# Replacements in a minibinder against an IraD/Gp25-like protein

The target was an IraD/Gp25-like domain-containing protein from the TACK group.

Target sequence: MSLKSDLKLKFDEAGADLQVKDGDLQLAHEEENLAQAIVHRLMTDIGELEELGHPDYGSRLYDLLGQPNTEETRGLARTYVLEALSREPRIKEIVSVTVTPNSLDMNRIDIEIIVVPVGKRRPLTVFYSMLLEVV

Starting binder sequence: GISEARERRLMANPLMRRQFARVKAEHGDEFSEAEIANILFDASDLVPPSASEDGARRAVEHFVRLASRQKAMNQ

In silico complex, binder last:
């Protein structure tokens, strides 16, 4: 559901004042920002930003390229996601990380991430999928 | 909360305001203003207060590239 769709839903609640809904809009932006930041952290190979002073930003997920889509590989993927997310200051708690083989492409893994953001009670769910190479 | 304080710091930073304008000018047909703001939020965590204009630009461009790749993968 897009951010614009969320605004329309809140507006339909009796044409409520945008000031009141601005707080709700702000909360939706926070979760979308964190979800995107999580994905970008996973998409960055660790060490890639060393020249910018951030040698620890990123993940080791790309060490798994060329590995078969086995339970062992998926276990490593789970571990690498946990490592990367441990450095994200906006995450208060990592509830779960679940890695499964993709139902349509046996060379792909699907990663479901459930976290509780700092200052929130509700969990945020993030999905990430990546292609492994067959060797 | 933390998001409001973070947003105020971003918009108060002339360096990041210039990067917002640059990204909008260069990539505005690819990204909405909301998407550009998200890119800058990601990049702002990696831009120290003493960052040069070039350092900030390079950090922002990294996240522009990631956002573009993500759009391509999501179709």
């Amino acid at each position: 559901m897009s951010l614009k769709s969320d605004l329309k839903l809140k507006f339909d609640e009796a044409g409520a004042d945008l000031q009141v809904k601005d707080g709700d809009l702000q909360l939706a932006h926070e979760e979308e920002n964190l979800a995107q930041a999580i994905v970008h952290r996973l998409m960055t190979d660790i060490g890639e930003l060393e020249e910018l002073g951030h040698p620890d930003y990123g993940s080791r997920l790309y060490d798994l390229l060329g590995q078969p889509n086995t339970e062992e590989t998926r276990g490593l993927a789970r571990t690498y996601v946990l490592e990367a997310l441990s450095r994200e200051p906006r995450i208060k708690e990592i509830v779960s990380v679940t890695v499964t083989p993709n139902s349509l492409d046996m060379n792909r893994i699907d990663i479901e991430i459930i976290v509780v953001p700092v200052g929130k009670r509700r969990p945020l769910t993030v999905f990430y999928s990546m292609l492994l190479e067959v060797v | 909360g933390i998001s409001e304080a973070r947003e105020r710091r971003l918009m108060a930073n002339p360096l990041m305001r210039r990067q917002f304008a640059r990204v909008k000018a260069e990539h505005g047909d690819e990204f909405s203003e909301a998407e550009i703001a998200n890119i800058l939020f990601d990049a702002s965590d990696l831009v120290p207060p003493s960052a040069s204009e070039d350092g900030a630009r390079r950090a922002v461009e990294h996240f522009v590239r990631l956002a573009s790749r993500q759009k391509a993968m999501n179709q």

All structures and effects on binding described here came from a model's predictions of the interface, and none was measured.

Mutant 1. D42H, in helix 3 of the binder, came out far ahead of the starting design in the prediction. Asp42 had hydrogen-bonded to the target's His40, whereas histidine lay against the target's Asn33, Gln36 and His40. As the binder shifted, its Arg6 left the like-charged target Arg90 and hydrogen-bonded to Asn33, and its Arg69 bonded to the backbone of target Met43, although its Ser3 lost contact with target Glu30. A flat, polar ring probably suited this polar stretch of target helix better than a short acid. This mutant became the current lead.

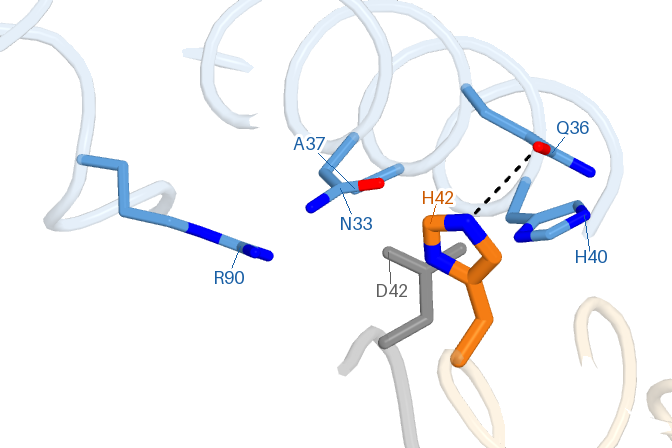
D42H, with the old side chain in gray, the new one in orange, and target Asn33, Gln36, Ala37, His40 and Arg90 in blue. Only one of the repeated predictions is pictured each time, with dashes for its possible hydrogen bonds; the discussion ignores those that don't recur across predictions.

Mutant 2. G1M, at the tip of the binder's N-terminal loop, finished level with the current lead in the prediction. Glycine had made no steady contact, while methionine rested on the target's His29, and the binder's Arg65 gained a salt bridge to target Glu48. Contact from a mobile chain end may be worth little, since holding it still has a cost. Gly1 stayed.

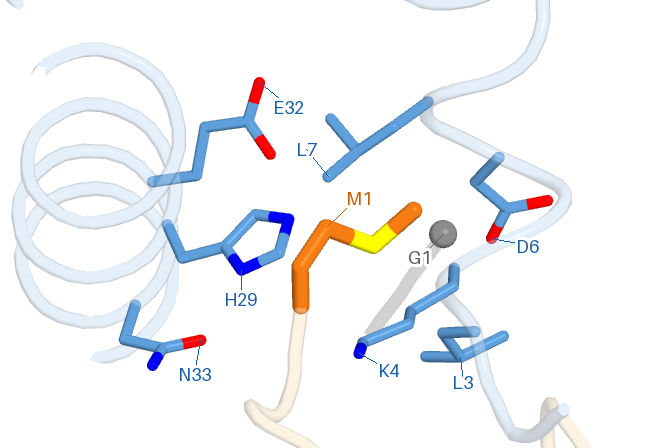
G1M, with the old binder overlaid on the new pose, near target residues including His29, Glu32 and Asn33.

Mutant 3. N74R, near the end of helix 4, left the prediction essentially unchanged. Neither asparagine nor arginine held a steady contact with the target, so the added charge apparently had no partner. The replacement was set aside.

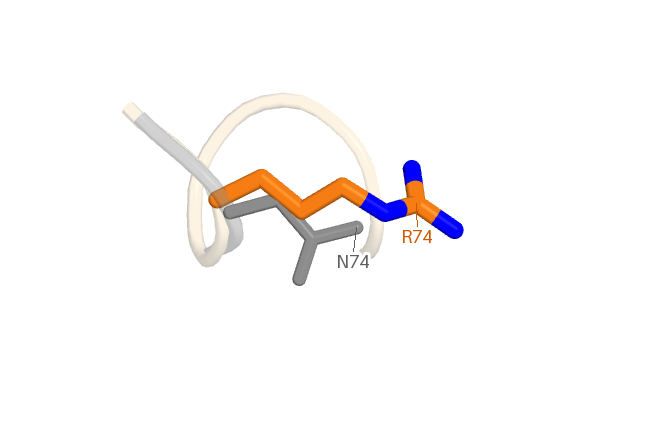
N74R in overlay, with no target residue near enough to be drawn.

Mutant 4. With R6L, in helix 1, the binder came out neither ahead nor behind. Arginine's hydrogen bond to the target's Asn33 disappeared, and leucine found no lasting contact in its place. This suggested that the arginine, despite its bond, had contributed little overall. The current lead was retained.

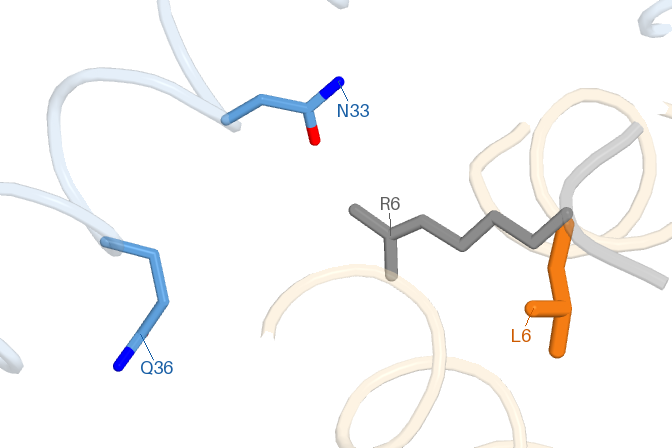
R6L beside target Asn33 and Gln36.

Mutant 5. I2M, in the N-terminal loop, roughly tied with the current lead. Isoleucine had leaned on the target's His29, whereas the more flexible methionine only grazed target Glu30. The His29 contact from this position therefore seemed dispensable, but with nothing gained, Ile2 remained.

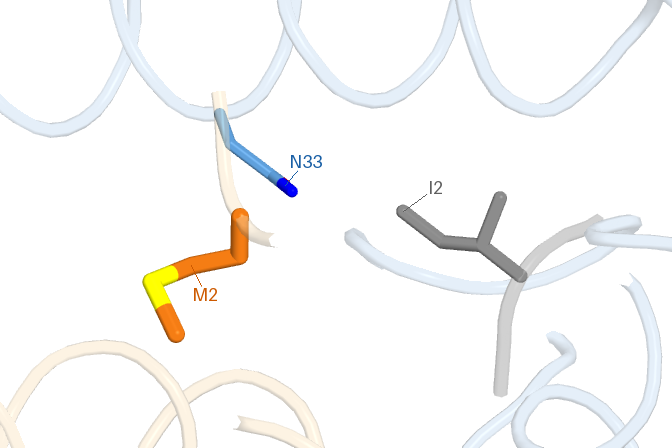
I2M in overlay, with target Asn33.

Mutant 6. N38L, in helix 3, fell far behind in the prediction. Asn38 had no steady target contact, and leucine merely brushed the target's Asn33. The binder moved, bringing its Ala37 against target Phe11 while losing the hydrogen bonds from its Arg6 to target Asn33 and from its Arg69 to the target's Met43 backbone. A hydrophobic group beside this polar patch may have unsettled the wider fit. Leucine was not kept.

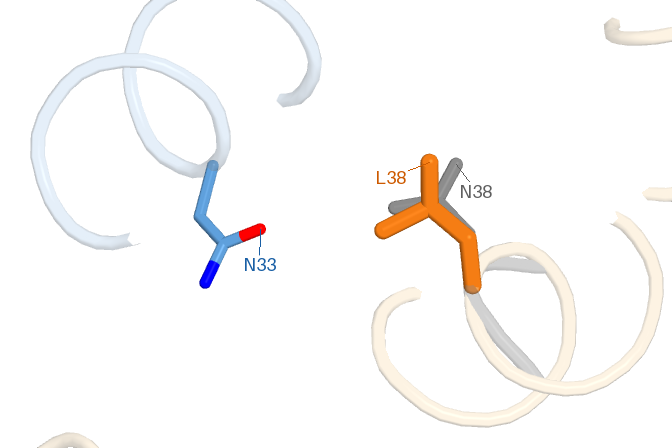
N38L in overlay, next to target Asn33.

Mutant 7. The prediction put F63Y, in helix 4, far behind the current lead. Both rings lay against the target's His40. Tyrosine also hydrogen-bonded to target Tyr57, and the salt bridge between binder Arg65 and target Glu48 appeared. These added contacts did not account for the decline. Possibly the hydroxyl crowded the site, or cost more to remove from water than its bond repaid. Phe63 stayed.

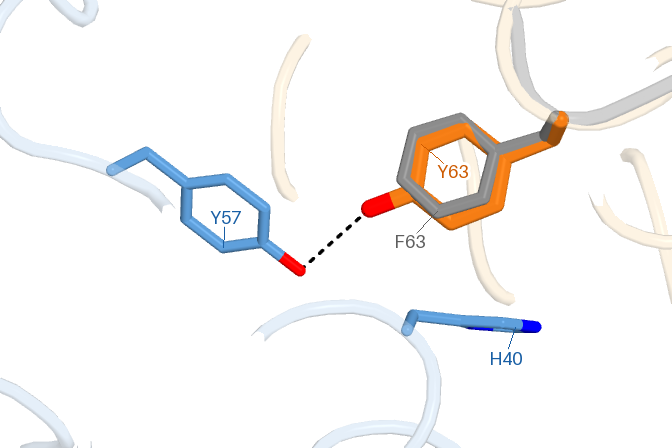
F63Y in overlay, with target His40 and Tyr57.

Mutant 8. A59E, in helix 4, came out behind. Alanine had scarcely reached the target's Leu52, while glutamate pressed against it and hydrogen-bonded to target His54. Binder Arg65 again paired with target Glu48. The likely drawback was a charged group, which prefers water, placed beside a hydrophobic leucine. The current lead was unchanged.

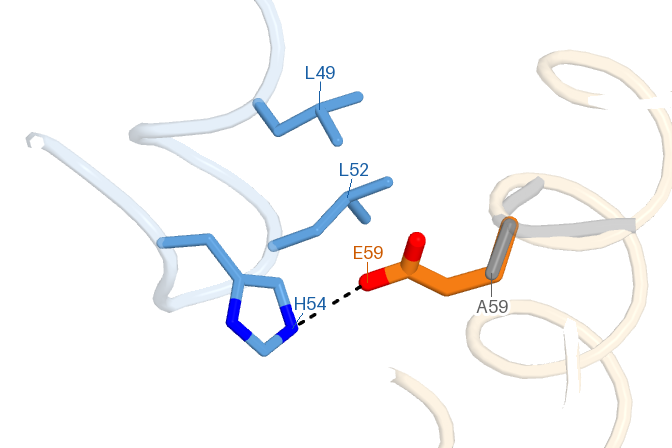
A59E with target Leu49, Leu52 and His54.

Mutant 9. H42N, in helix 3, trailed the current lead in the prediction. In place of the ring's packing across the target's Asn33, Gln36 and His40, asparagine touched target Ala37 and hydrogen-bonded to target Arg90 and to the side chain and backbone of Asn33. Binder Asn38 also bonded to Asn33. However, the binder's Asp45 lost its salt bridge to Arg90, its Arg6 came close to that same positive charge, and the target's Met43 lost a hydrogen bond from binder Arg69 and contact with binder Gln70. Local bonds seemed to have come at the expense of the rest of the interface, and His42 was retained.

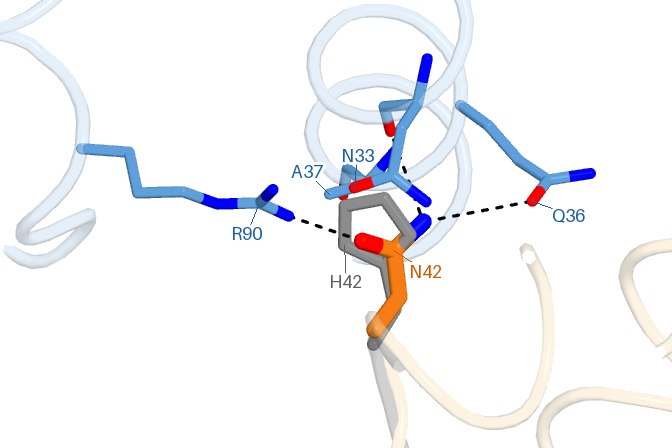
H42N in overlay, among target Asn33, Gln36, Ala37 and Arg90.

Mutant 10. R6K, in helix 1, made no appreciable difference to the prediction. Lysine preserved the positive charge but lost the hydrogen bond to the target's Asn33 and had no other steady partner. As with leucine, giving up the arginine appeared to cost little. Lysine was not adopted.

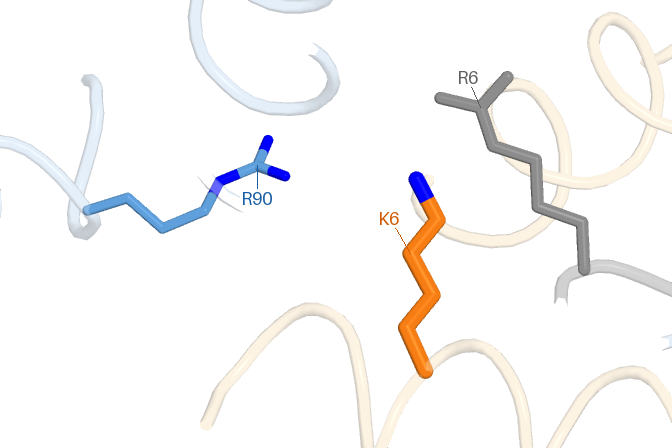
R6K in overlay, with target Arg90.

Mutant 11. R58Y, in helix 4, came out even with the current lead. Arginine's salt bridge to the target's Glu51 gave way to a hydrogen bond with the backbone of target Glu48. Both side chains rested on target Leu52, which binder Ala59 now also lay against. The new contacts may have offset the lost charge pair. Arg58 stayed.

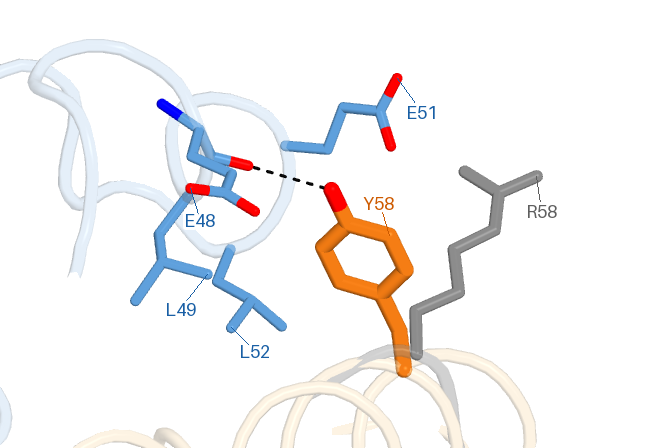
R58Y with target Glu48, Leu49, Glu51 and Leu52.

Mutant 12. H42L, in helix 3, landed far behind in the prediction. Histidine had spanned the target's Asn33, Gln36 and His40, but with leucine the binder could not be placed reliably, so no new contacts could be interpreted. Taken with aspartate and asparagine, this suggested that the site favored histidine's combination of ring shape and polarity over either a small polar group or hydrophobic bulk. The replacement was dropped.

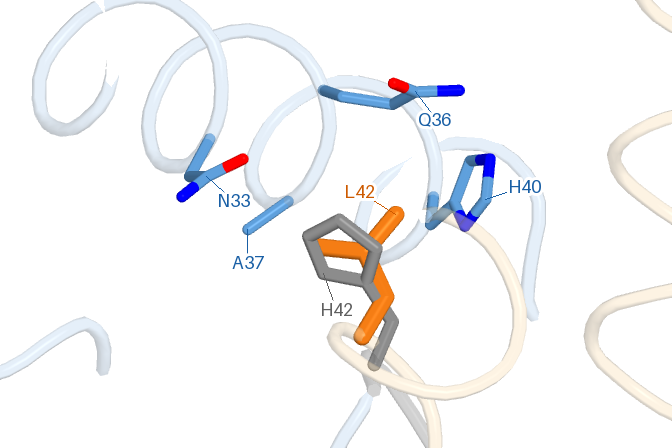
H42L with target Asn33, Gln36, Ala37 and His40.

Mutant 13. R58K, in helix 4, kept pace with the current lead. Lysine reproduced both the salt bridge to the target's Glu51 and the contact with its Leu52, as might be expected of another long carbon chain ending in a positive charge. It offered no predicted advantage and was not carried forward.

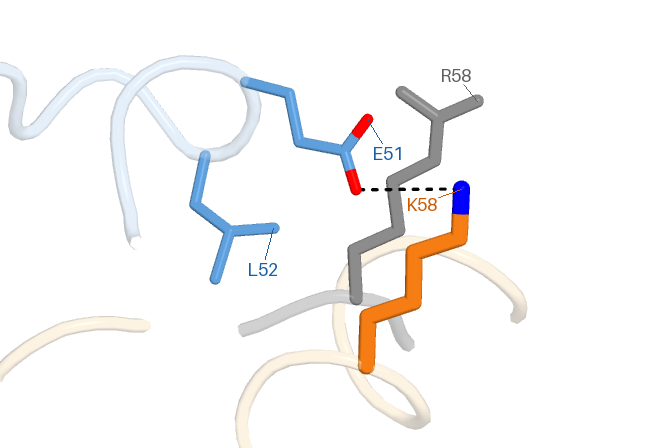
R58K beside target Glu51 and Leu52.

Mutant 14. With L66M, in helix 4, the binder came out far behind. Leucine and methionine both sat against the target's His40 and Met43, so the contacts left the result unexplained. One possibility was that branched leucine filled the space more snugly than a flexible, unbranched chain. Leu66 was retained.

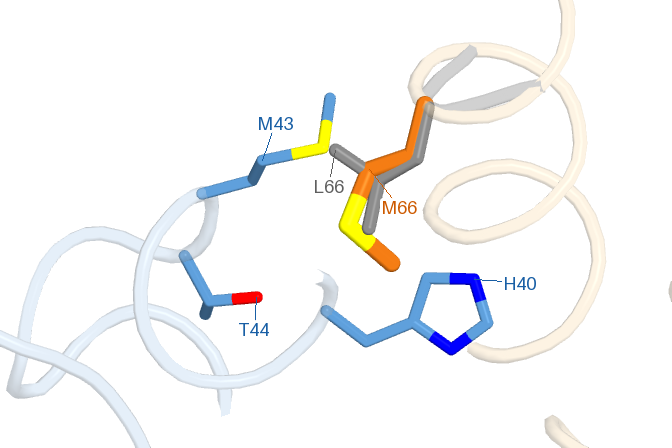
L66M in overlay, with target His40, Met43 and Thr44.

Mutant 15. The prediction hardly separated N38S, in helix 3, from the current lead. Neither residue made steady contact with the target. Set against the leucine result, this implied that the position tolerated small polar side chains better than a hydrophobic one. Asn38 stayed.

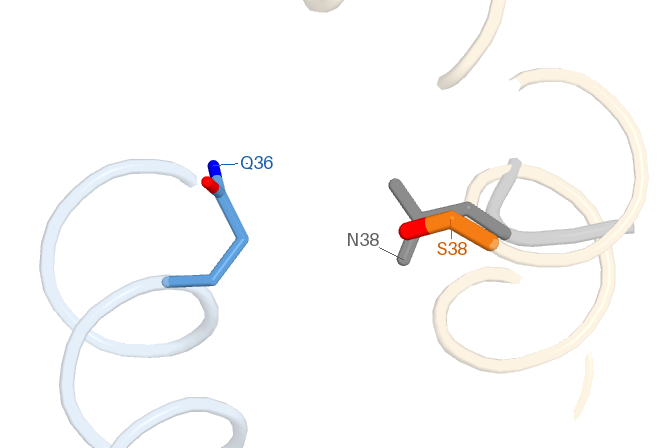
N38S with target Gln36.

Mutant 16. R69L, in helix 4, finished about level. Leucine maintained contact with the target's Met43 but could not hydrogen-bond to its backbone as arginine had, and binder Arg65 formed its salt bridge to target Glu48. Either packing was the more important role here or the new bridge compensated. The current lead kept Arg69.

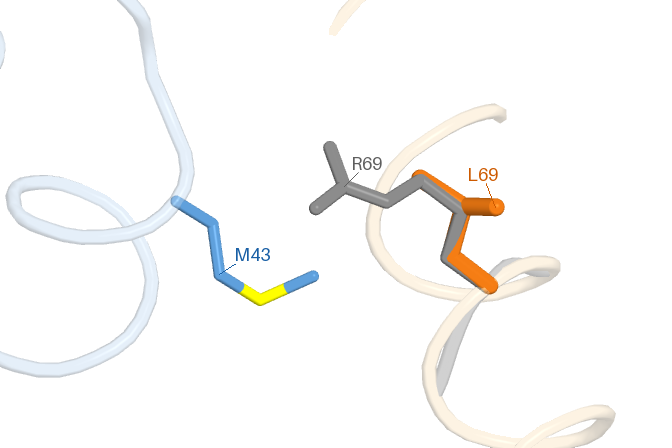
R69L in overlay, beside target Met43.

Mutant 17. I2A, in the N-terminal loop, came out on a par with the current lead. Isoleucine's contact with the target's His29 gave way to glancing contacts with target Gln26 and Glu30, and binder Arg6 lost its bond to target Asn33. As with methionine, the side chain at position 2 seemed to matter little. Alanine was not taken up.

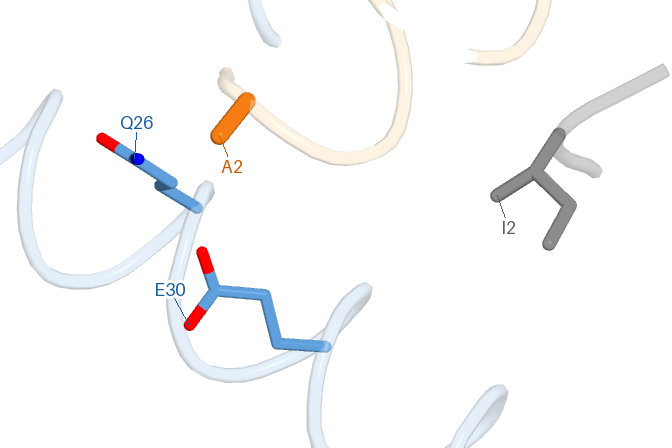
I2A in overlay, with target Gln26 and Glu30.

Mutant 18. A59I, in helix 4, came out ahead in the prediction. Where alanine had only skimmed the target's Leu52, isoleucine settled against it, and binder Arg69 gained a hydrogen bond to target Tyr62. Glutamate had also reached Leu52 yet fallen behind, so the benefit probably lay in filling the space with a nonpolar group. This mutant, carrying D42H and A59I, became the current lead.

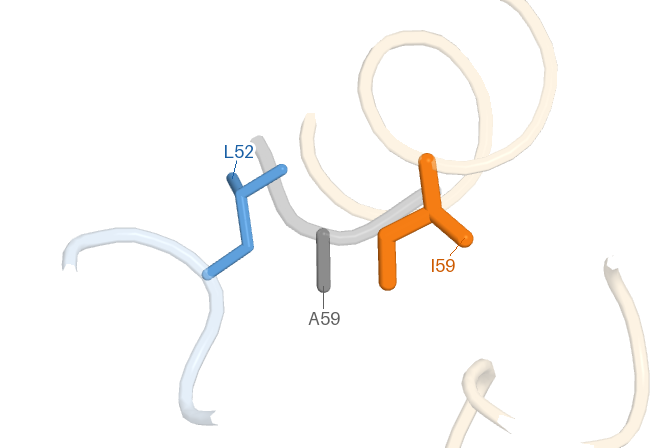
A59I beside target Leu52.

Mutant 19. R6Q, in helix 1, moved ahead of that new lead in the prediction. Glutamine hydrogen-bonded to the target's Asn33, as arginine had. The backbone of binder Gly1 now also bonded to the target's His29, Glu32 and Asn33, while binder Ile2 left His29. A shorter, neutral side chain that preserved the Asn33 bond may have let the N-terminus settle onto the target. Leucine and lysine, tried before A59I was present, had not preserved that bond. R6Q was kept.

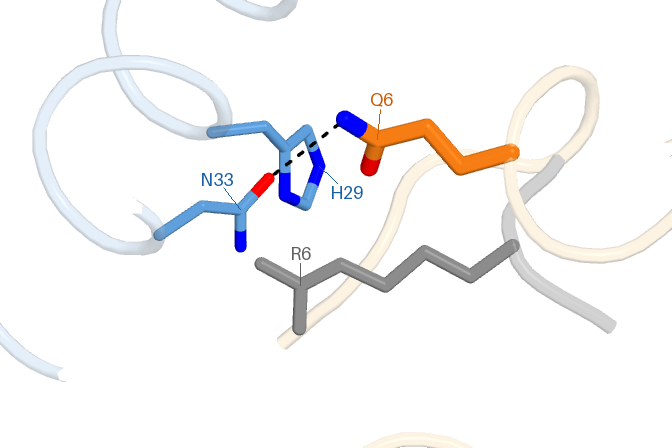
R6Q in overlay, with target His29 and Asn33.

The best design of the series combined R6Q, D42H and A59I. It came out far ahead of the starting design in the prediction, with a confidently modelled interface.

Final binder sequence: GISEAQERRLMANPLMRRQFARVKAEHGDEFSEAEIANILFHASDLVPPSASEDGARRIVEHFVRLASRQKAMNQ

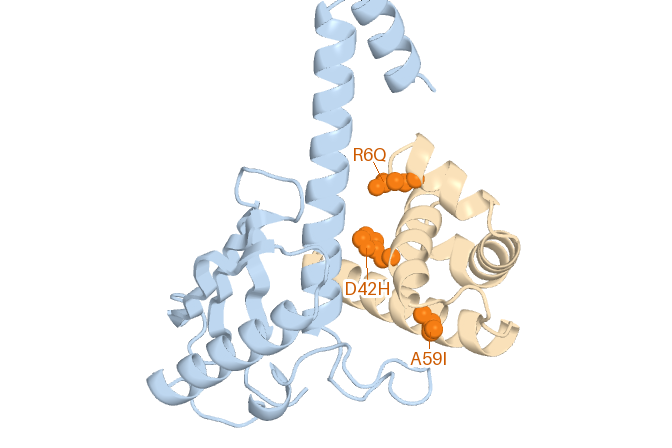
The final complex, with the target in pale blue, the binder in pale orange and the side chains that differ from the start as orange spheres.

The predictions favored an interface carried by the binder's helices 3 and 4, with the strictest preferences around the target's His40. There, binder position 42 did best with histidine, whose polar ring finally spanned target Asn33, Gln36, Ala37 and His40. Position 63 favored the plain aromatic ring of phenylalanine, and position 66 favored leucine against target His40 and Met43. Other contacts persisted from start to finish but were never varied: binder Phe41 with target Asn33, binder Asp45 with target Arg90, binder Leu46 with target His54, and binder His62 with target Thr44 and Leu49.

Around this core, the predictions favored hydrophobic isoleucine at binder position 59, facing target Leu52, and neutral glutamine at position 6, bonded to target Asn33. Position 58 accepted arginine, lysine or tyrosine, all of which reached Leu52, and position 69 accepted arginine or leucine against Met43. Binder positions 1, 2 and 74 were indifferent to the replacements tried.

The predictions disfavored aspartate, asparagine or leucine at binder position 42, tyrosine at 63, methionine at 66, glutamate at 59, and leucine in place of a small polar residue at 38. Several of these added hydrogen bonds and still fell behind, so matching a side chain's shape and polarity to its surroundings appeared to be a better guide to predicted binding than adding contacts.